Designing a nanobody against a TetR-type protein from Rubrobacter

The target is an HTH tetR-type domain-containing protein from Rubrobacter, possibly one domain of the full protein. The site is a mostly helical surface that mixes hydrophobic side chains with acidic ones, and the binder is a 120-residue nanobody. All structures and changes in binding described here come from computation, and none has been measured.

Target sequence: MARRTDPEKRERILESARRVFLEDGYEGARVAKIAAGAGVAVGTLYLYFDSKDAIAGALTERFFEKISDRVVPMFADLSTPQRIEAVVDAALAVAEEERVLFEIEKLPERSAQSFREQMVGALAESLEEQGLPPNLLPGDAPVLANLLASLMERAIYECLVWRTGDIGRYRRILKRIFVRLLLDRAPV

Starting nanobody: QVQLQESGGGLVQAGGSLRLSCAASGSTLTIVRMGWYRQAPGKQRELLASISFFGFADYADSVKDRFTISRDNAKNTVYLQINSLKPEDTAVYYCNSEVKTAGGEGYEYWGQGTQVTVSS

The two are predicted to dock like this:
């Protein structure tokens, strides 16, 4: 049977869920509170999402769609410091917009691992295609990409989840690290 | 620039299955979404399924229980498994890619299409 698709109402439900998950945690979040925050009846919410898990899944999808749209294409050209720095800025901006996903333990484990592997693979492919950094041994690009992703993830957790890190300092240092690692001309 | 090459079409008996492939080449890291469309004679082209870089698929209601889209990023190829085929599924099937450049501009690319014919 055809489902009614009202993108504005769907987005309101997702934004309400984001706030409720951040305020009450995933386990404490209640569908009734999410519906109220979206300005819809509970029955209306269930026309869009079958469960709290389905809502959280949609938030995960939104996060990775933003990464796909705003970050992954940038990997196609990492030839200047400015382009590398823009990747750091874009990744942190998306993470900040979708911070709730890093706090929801139930969802990210399997999906996040798969997405991380795909992002690392894309970055590794880009590094190999562009010959970055100079003198990188064949086969090392996946390892370097994985380590760069790990540094980004650590900054996100320190600054946006655990709130023990200063995002301005992490952003600045990440940019320095990534630019030097990818554009370093030191001989092997 | 992205180039798309479809394959896997052909003649099949009703109730049968086909697997369509769409291989992408060129600036493939800029592809944010790939999709399959079809157009029967005298009909408008309709979206059947699409899949994002990270594997999130959407399906038209008319096909979601019979068609499966999947993506192999290592091969830059998207597949459409079409099962339980009916004569009404006879059409030219087109692959589409939505591209966003490193600078943020959006583009759309199409393959030339592959014919699927379902006989009774």
């Amino acid at each position: 049977m055809a489902r009614r698709t009202d993108p504005e109402k769907r987005e309101r439900i997702l934004e309400s869920a984001r706030r409720v998950f951040l305020e009450d945690g995933y386990e404490g979040a209640r569908v009734a509170k999410i519906a109220a925050g979206a300005g819809v009846a509970v029955g209306t919410l269930y026309l869009y999402f079958d469960s709290k898990d389905a809502i959280a899944g949609a938030l995960t999808e939104r996060f990775f769609e933003k990464i796909s749209d705003r970050v992954v294409p940038m990997f196609a050209d990492l030839s200047t410091p400015q382009r590398i720095e823009a990747v750091v800025d874009a990744a942190l901006a998306v993470a900040e917009e979708e911070r709730v996903l890093f706090e929801i333990e139930k969802l990210p484990e399997r999906s996040a691992q798969s997405f991380r592997e795909q992002m690392v693979g894309a970055l590794a492919e880009s590094l190999e295609e562009q010959g970055l950094p100079p003198n990188l041994l064949p086969g090392d690009a996946p390892v370097l990409a994985n380590l760069l992703a790990s540094l980004m993830e650590r900054a996100i957790y320190e600054c946006l989840v655990w709130r023990t890190g200063d995002i301005g300092r992490y952003r600045r240092i990440l940019k320095r690290i990534f630019v030097r690692l990818l554009l370093d001309r030191a001989p092997v | 620039q992205v180039q798309l090459q479809e394959s896997g079409g052909g003649l099949v008996q009703a109730g049968g299955s086909l697997r369509l492939s769409c291989a992408a080449s060129g600036s493939t890291l800029t592809i944010v979404r790939m999709g399959w469309y079809r157009q029967a004679p005298g009909k408008q082209r309709e979206l059947l399924a699409s899949i994002s870089f990270f594997g999130f698929a959407d399906y038209a209601d008319s096909v979601k229980d019979r068609f499966t889209i999947s993506r192999d990023n290592a091969k830059n190829t998207v597949y459409l498994q079409i099962n339980s085929l009916k004569p009404e599924d006879t059409a030219v099937y087109y692959c589409n890619s939505e591209v966003k450049t490193a600078g943020g501009e959006g583009y759309e690319y199409w393959g030339q299409g592959t014919q699927v014919t379902v006989s009774s």

Numbering runs sequentially along each chain and follows no antibody scheme. Every substitution is in the nanobody, and each round builds on, and is compared with, the best design so far. In the starting model, the nanobody's CDR2 loop lays Phe53, Phe54 and Phe56 against the target, with CDR1 and CDR3 adding contacts nearby.

Round 1. Thr30 in CDR1 grazes the target's Pro73 and Ala76, Phe56 packs against its Glu61, Phe64 and Phe115, and Ala102 in CDR3 meets its Met74 and Asp77. What does T30V+F56L+A102Y do?

Prediction: The modelled interface deteriorates sharply, and no reliable binding pose emerges. Lost aromatic packing at 56 or crowding at 102 could contribute, but the effects cannot be separated.

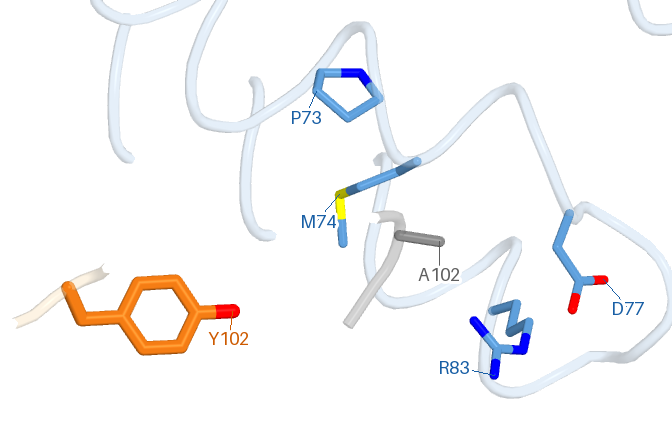
A102Y is overlaid on the earlier pose near Pro73, Met74, Asp77 and Arg83, with the old side chain gray, the new one orange and target residues blue. The close-ups each come from a single predicted structure, whose polar contacts are dashed; the description keeps to bonds found in a majority of the models.

Round 2. Glu98 in CDR3 has no lasting contact with the target. What follows from E98Y?

Prediction: Predicted affinity is essentially unchanged. Tyrosine finds no steady partner either, which probably explains the indifference, and the substitution is not kept.

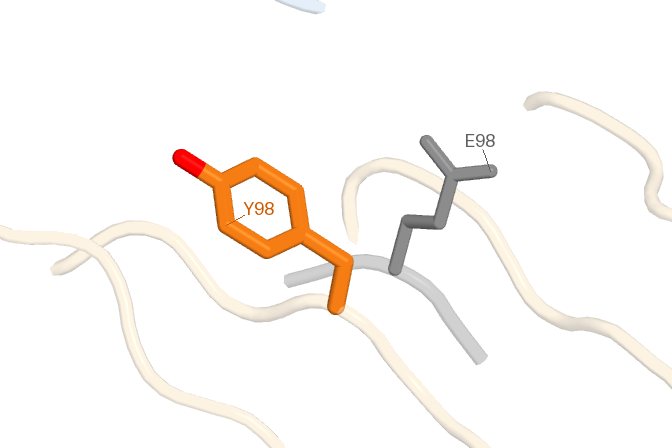
E98Y is shown with no target residue close enough to draw.

Round 3. Thr30 only brushes the target's Pro73 and Ala76. How does T30S fare alone?

Prediction: It is computed to be highly unfavorable, leaving no dependable pose. Such light contacts do not explain the loss, though threonine's branched shape may help organize CDR1.

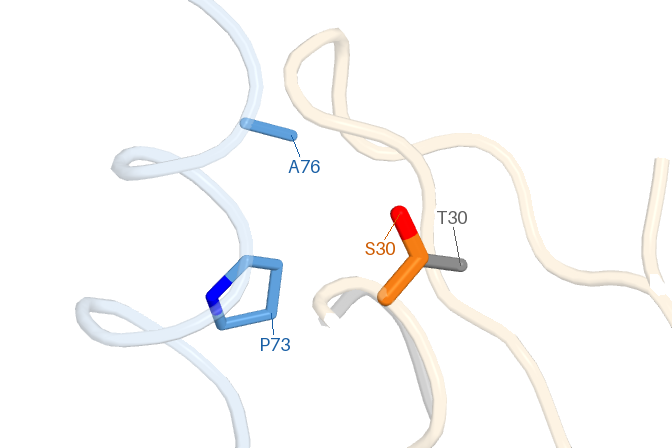
T30S is shown beside the target's Pro73 and Ala76.

Round 4. Thr30 lies by the target's Pro73, Phe56 on its Phe64 and Phe115, and Ala102 against its Met74 and Asp77. What about T30Y+F56L+A102S?

Prediction: The trio is predicted to destabilize the complex greatly, and its placement becomes uncertain. It shares F56L with round 1, but both rounds also replace the sensitive Thr30, so leucine cannot be singled out.

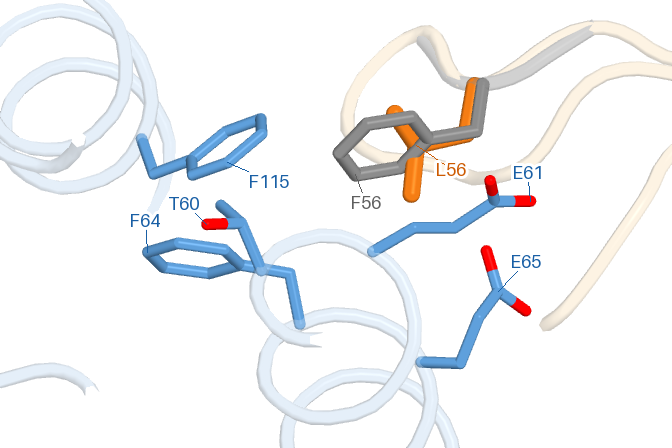
F56L is overlaid on the earlier pose near the target's Glu61, Phe64 and Phe115.

Round 5. Arg33 in CDR1 forms a salt bridge with the target's Glu65, Ser52 in CDR2 hydrogen-bonds to the same residue, and Phe56 packs alongside. What is the effect of R33Y+S52I+F56W?

Prediction: Predicted affinity is far lower, with no convincing pose. Taking two polar partners from a carboxylate while adding bulk around it is a plausible cause.

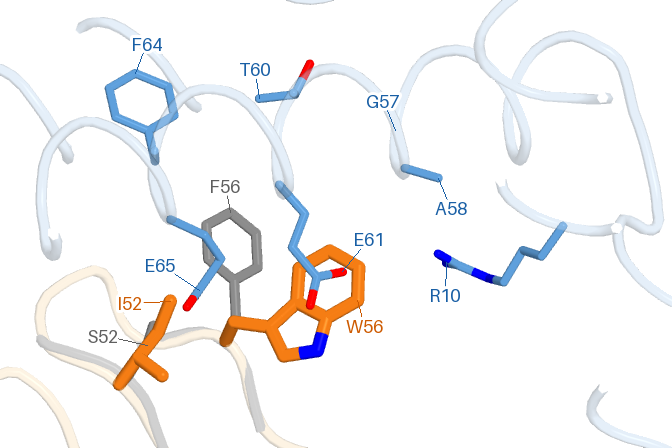
F56W and S52I are overlaid on the earlier pose near the target's Glu61, Phe64 and Glu65.

Round 6. Thr101 in CDR3 makes glancing contact with the target's Pro73. What does T101R bring?

Prediction: It is predicted to weaken binding severely, and the nanobody has no well-defined position. The contacts offer little explanation; a long, charged side chain may disturb the loop.

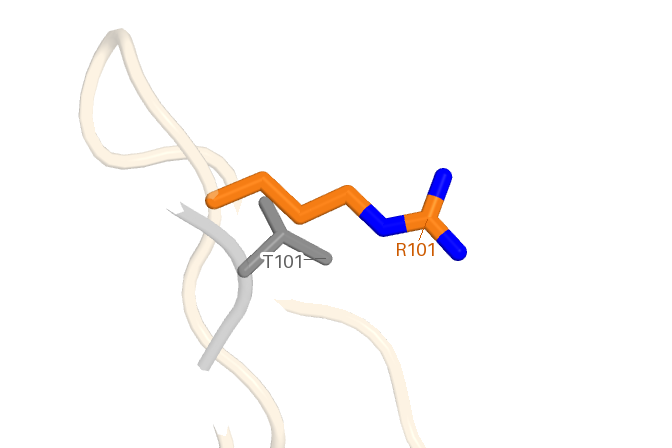
T101R is shown with no target residue near enough to appear.

Round 7. Phe56 rests against the target's Glu61, Phe64 and Phe115. What happens with F56G?

Prediction: The modelled interface deteriorates drastically and no trustworthy pose remains. Since this is a lone substitution, it suggests that the ring's fit against the target's aromatic patch matters.

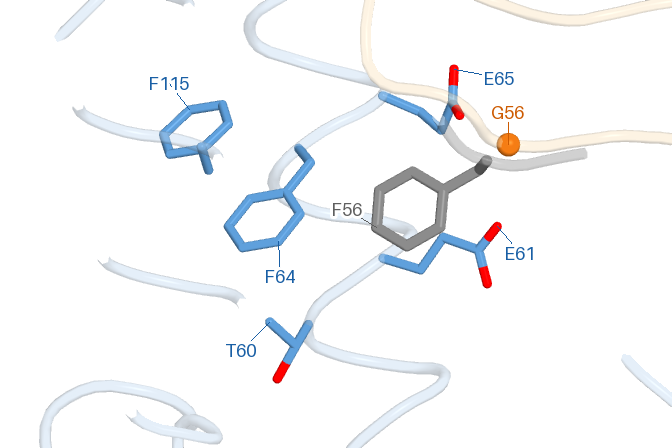
F56G is shown near the target's Glu61, Phe64, Glu65 and Phe115.

Round 8. Leu29 in CDR1 packs against the target's Ala76, Ala122 and Ser126. How does L29N compare?

Prediction: The change is computed to be strongly unfavorable, without a credible pose. Asparagine is close to leucine in size but polar, so it probably suits the two alanines poorly.

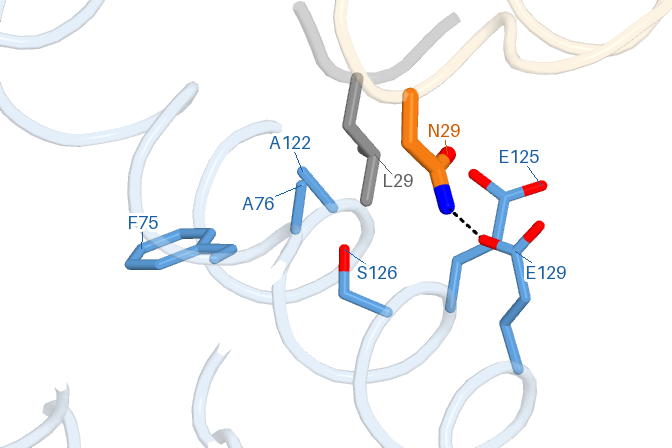
L29N is shown with the target's Ala76, Ala122 and Ser126 among its neighbors.

Round 9. Thr30 skims the target's Pro73, Arg33 pairs with its Glu65, and Phe56 covers its Phe64 and Phe115. What comes of T30N+R33K+F56T?

Prediction: Binding is predicted to be much weaker, and no pose is convincing. Lysine preserves the charge at 33, but the other substitutions hit positions already shown to be sensitive, so its own effect is unknown.

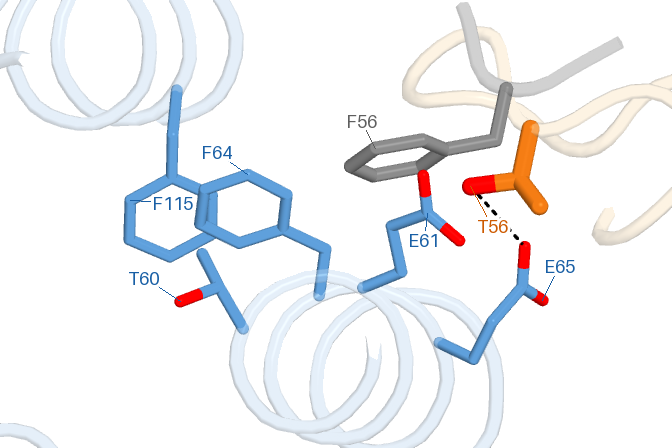
F56T is shown near the target's Glu61, Phe64 and Phe115.

Round 10. Ser52 hydrogen-bonds to the target's Glu65. Phe54 packs against the target's Phe64, Ile67, Ser68, Val72, Phe115 and Gln118, also bonding to Gln118 through the backbone, and Phe56 shares the two phenylalanines. What does S52L+F54M+F56W do?

Prediction: It is predicted to destabilize the complex severely, leaving the pose unresolved. As in round 5, positions 52 and 56 both grow, which may crowd CDR2.

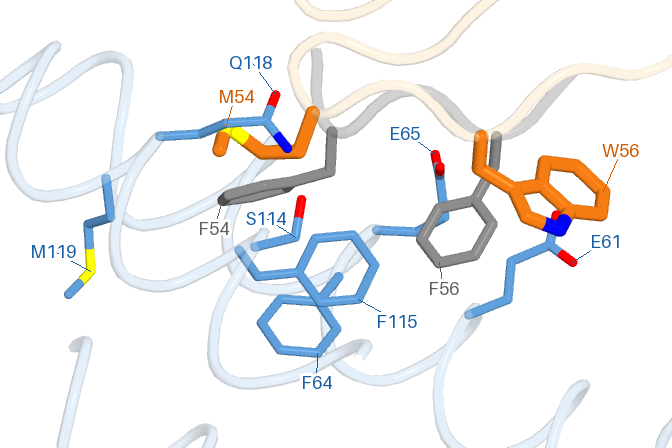
F54M and F56W are overlaid on the earlier pose near the target's Phe64, Glu65, Phe115 and Gln118.

Round 11. Ser52 bonds to the target's Glu65, Phe54 packs broadly around its Phe64 and Phe115, and Gly103 in CDR3 has no steady partner. What is the effect of S52G+F54V+G103D?

Prediction: The modelled interface improves, and this becomes the best design so far. The pose shifts: Gly52 only grazes the target's Glu65, but the backbone at nanobody positions 53 to 56 now hydrogen-bonds to it. Val54 also makes a backbone bond with the target's Ser114 and packs against Glu65, Ser114 and Phe115, while Asp103 forms a salt bridge with the target's Arg83. Smaller side chains may let CDR2 close around the carboxylate, although no single substitution can take the credit.

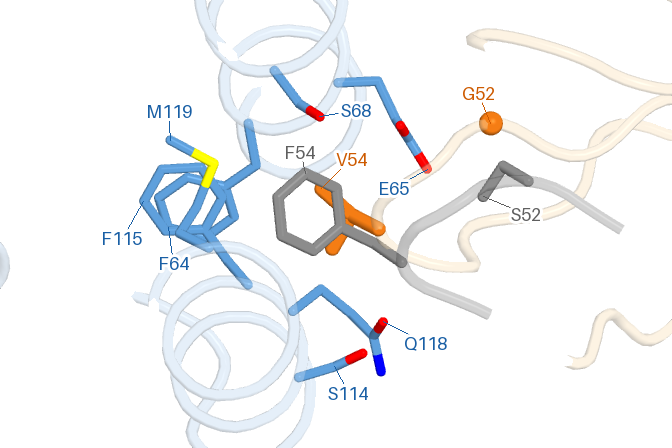
F54V and S52G are shown near the target's Glu65, Ser114, Phe115 and Gln118.

Round 12. Gly55 in CDR2 now makes a backbone hydrogen bond with the target's Glu65. What follows from G55D?

Prediction: Predicted affinity is much lower, and no reliable pose is found. The turn may need glycine's flexibility and lack of bulk, and aspartate would also bring a like charge near Glu65.

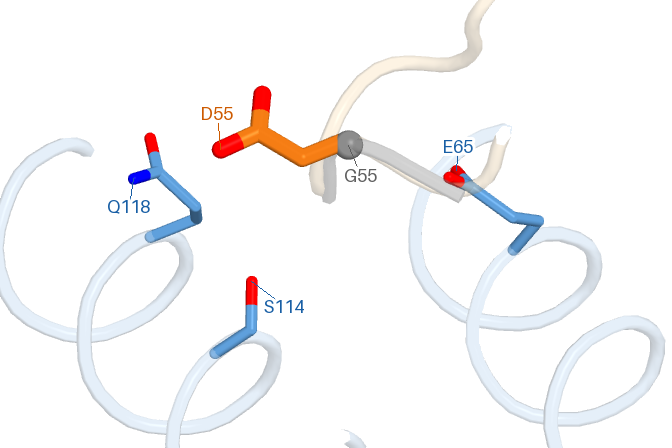
G55D is overlaid on the earlier pose near the target's Glu65, Ser114 and Gln118.

Round 13. Ala102 now lightly touches the target's Pro73, Met74, Ala76, Asp77 and Arg83. How does A102D fare?

Prediction: It is computed to be very unfavorable, and the placement turns uncertain. This spot may suit only a small nonpolar side chain, with repulsion from the target's Asp77 a possible further cost.

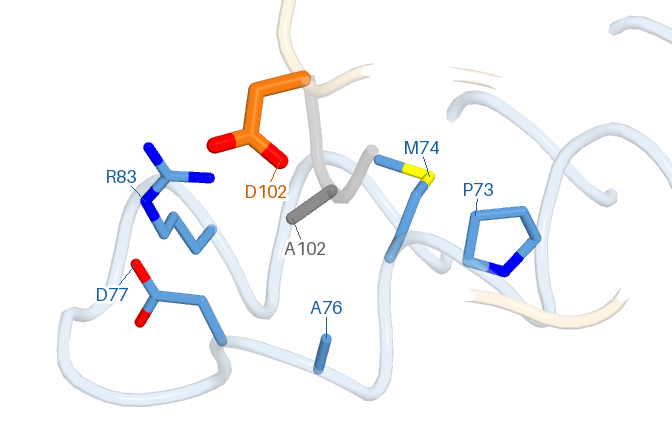
A102D is overlaid on the earlier pose near the target's Pro73, Met74, Asp77 and Arg83.

Round 14. Val99 in CDR3 has no lasting contact with the target. What does V99A do?

Prediction: It is predicted to strengthen binding and is carried forward in the best design so far. Alanine makes no steady contact either, so any benefit is presumably indirect, perhaps through the shape of CDR3.

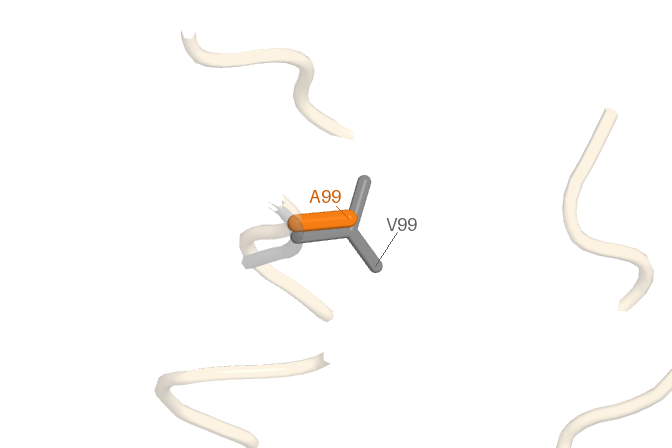
V99A is shown with no target residue close enough to draw.

Round 15. Thr30 now packs against the target's Val72 and Pro73, Val54 meets its Glu65, Ser114 and Phe115, and Gly55 bonds to Glu65. What about T30Y+V54A+G55Y?

Prediction: The modelled interface deteriorates greatly. In a shifted pose, Tyr30 adds packing on the target's Phe75 and Ala76 and hydrogen bonds to Ser126 and the Ala122 backbone. Tyr55 bonds to the target's Gln118, and Phe53 gains contact with Phe115. However, Ala54 retains only Phe115, positions 53 to 55 lose their backbone bonds to Glu65, and the nanobody's Val32 leaves the target's Asp69 and Pro73. The new contacts apparently cannot replace that network.

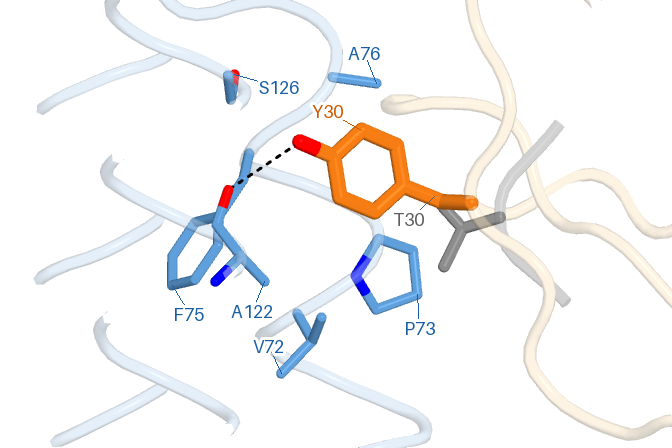
T30Y is shown with the target's Val72, Pro73, Phe75, Ala76, Ala122 and Ser126.

Round 16. Val54 sits against the target's Glu65, Ser114 and Phe115. In CDR3, Lys100 forms a salt bridge with the target's Asp69 and packs on Pro73, which Thr101 brushes. What comes of V54Q+K100Y+T101Q?

Prediction: The combination is predicted to destabilize the complex greatly, with no dependable pose. Losing the salt bridge is one plausible cause, but changes at 54 and 101 could matter too.

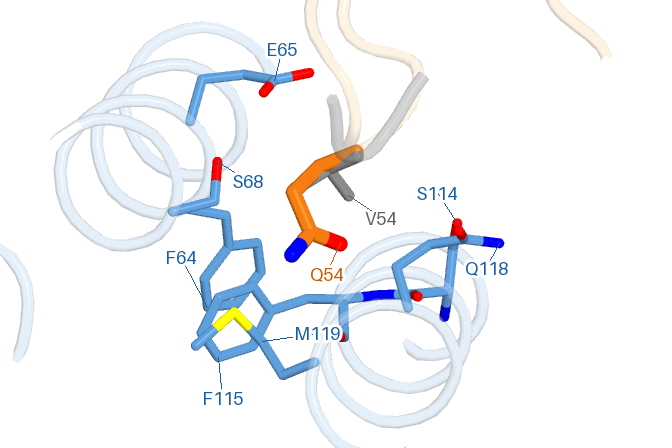
V54Q is overlaid on the earlier pose near the target's Glu65, Ser114 and Phe115.

Round 17. Phe53 packs against the target's Val72, Gln118 and Ala122 and bonds to Glu65 through its backbone. Asp58 in CDR2 pairs with the target's Arg10, and Ala102 lies near its Met74. What does F53I+D58Y+A102P do?

Prediction: Predicted affinity is far lower, and no clear pose emerges. An aromatic ring and a charge pair go while proline constrains CDR3, and any of these could be responsible.

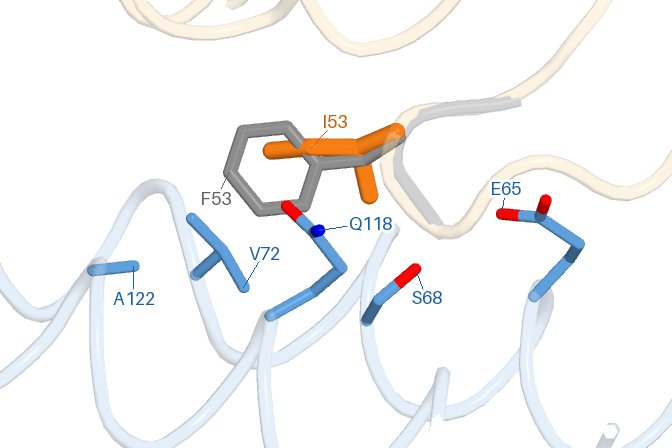
F53I is overlaid on the earlier pose near the target's Val72, Gln118 and Ala122.

Round 18. Thr30 rests on the target's Val72 and Pro73, Gly52 grazes its Glu65, and Gly55 bonds to that glutamate. What is the effect of T30P+G52P+G55T?

Prediction: The set is computed to be strongly unfavorable, without a credible pose. Replacing both glycines may distort the turn around Glu65, though the loss of Thr30 could also account for it.

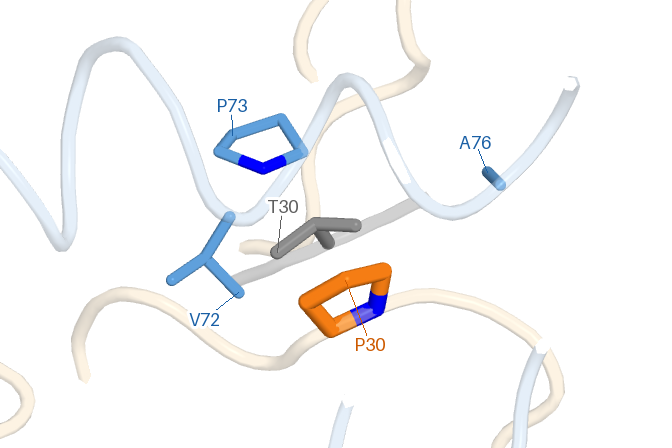
T30P is shown beside the target's Val72, Pro73 and Ala76.

The best design overall carries S52G+F54V+V99A+G103D. Its predicted affinity is much higher than that of the starting nanobody, and its interface is modelled with moderate confidence.

Final nanobody: QVQLQESGGGLVQAGGSLRLSCAASGSTLTIVRMGWYRQAPGKQRELLASIGFVGFADYADSVKDRFTISRDNAKNTVYLQINSLKPEDTAVYYCNSEAKTADGEGYEYWGQGTQVTVSS

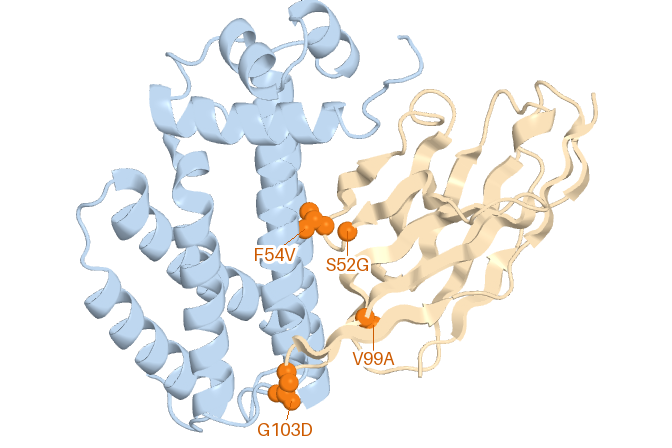
The final complex is shown with the target pale blue, the nanobody pale orange and side chains that differ from the start as orange spheres.

The predictions favor a compact CDR2 whose backbone, from 53 to 56, hydrogen-bonds to the target's Glu65. The best model has glycines at 52 and 55 and valine at 54, with Phe53 on the target's Val72, Gln118 and Ala122 and Phe56 on its Glu61, Phe64 and Ser111. The nanobody's Thr30 and Val32 cover the target's Pro73, and its framework Asn73 bonds to Gln118. Complementary charges surround this core: the nanobody's Asp58, Lys100 and Asp103 pair with the target's Arg10, Asp69 and Arg83, respectively, although none is tested alone.

The predictions also favor alanine at 99 and keeping Thr30, Thr101 and Ala102, so even residues with little or no contact can matter. They argue against a polar replacement for Leu29 (tested only in the starting pose), removing the ring at 56, placing aspartate at 55 or 102, and adding bulk that trades the backbone bonds to Glu65 for contacts elsewhere.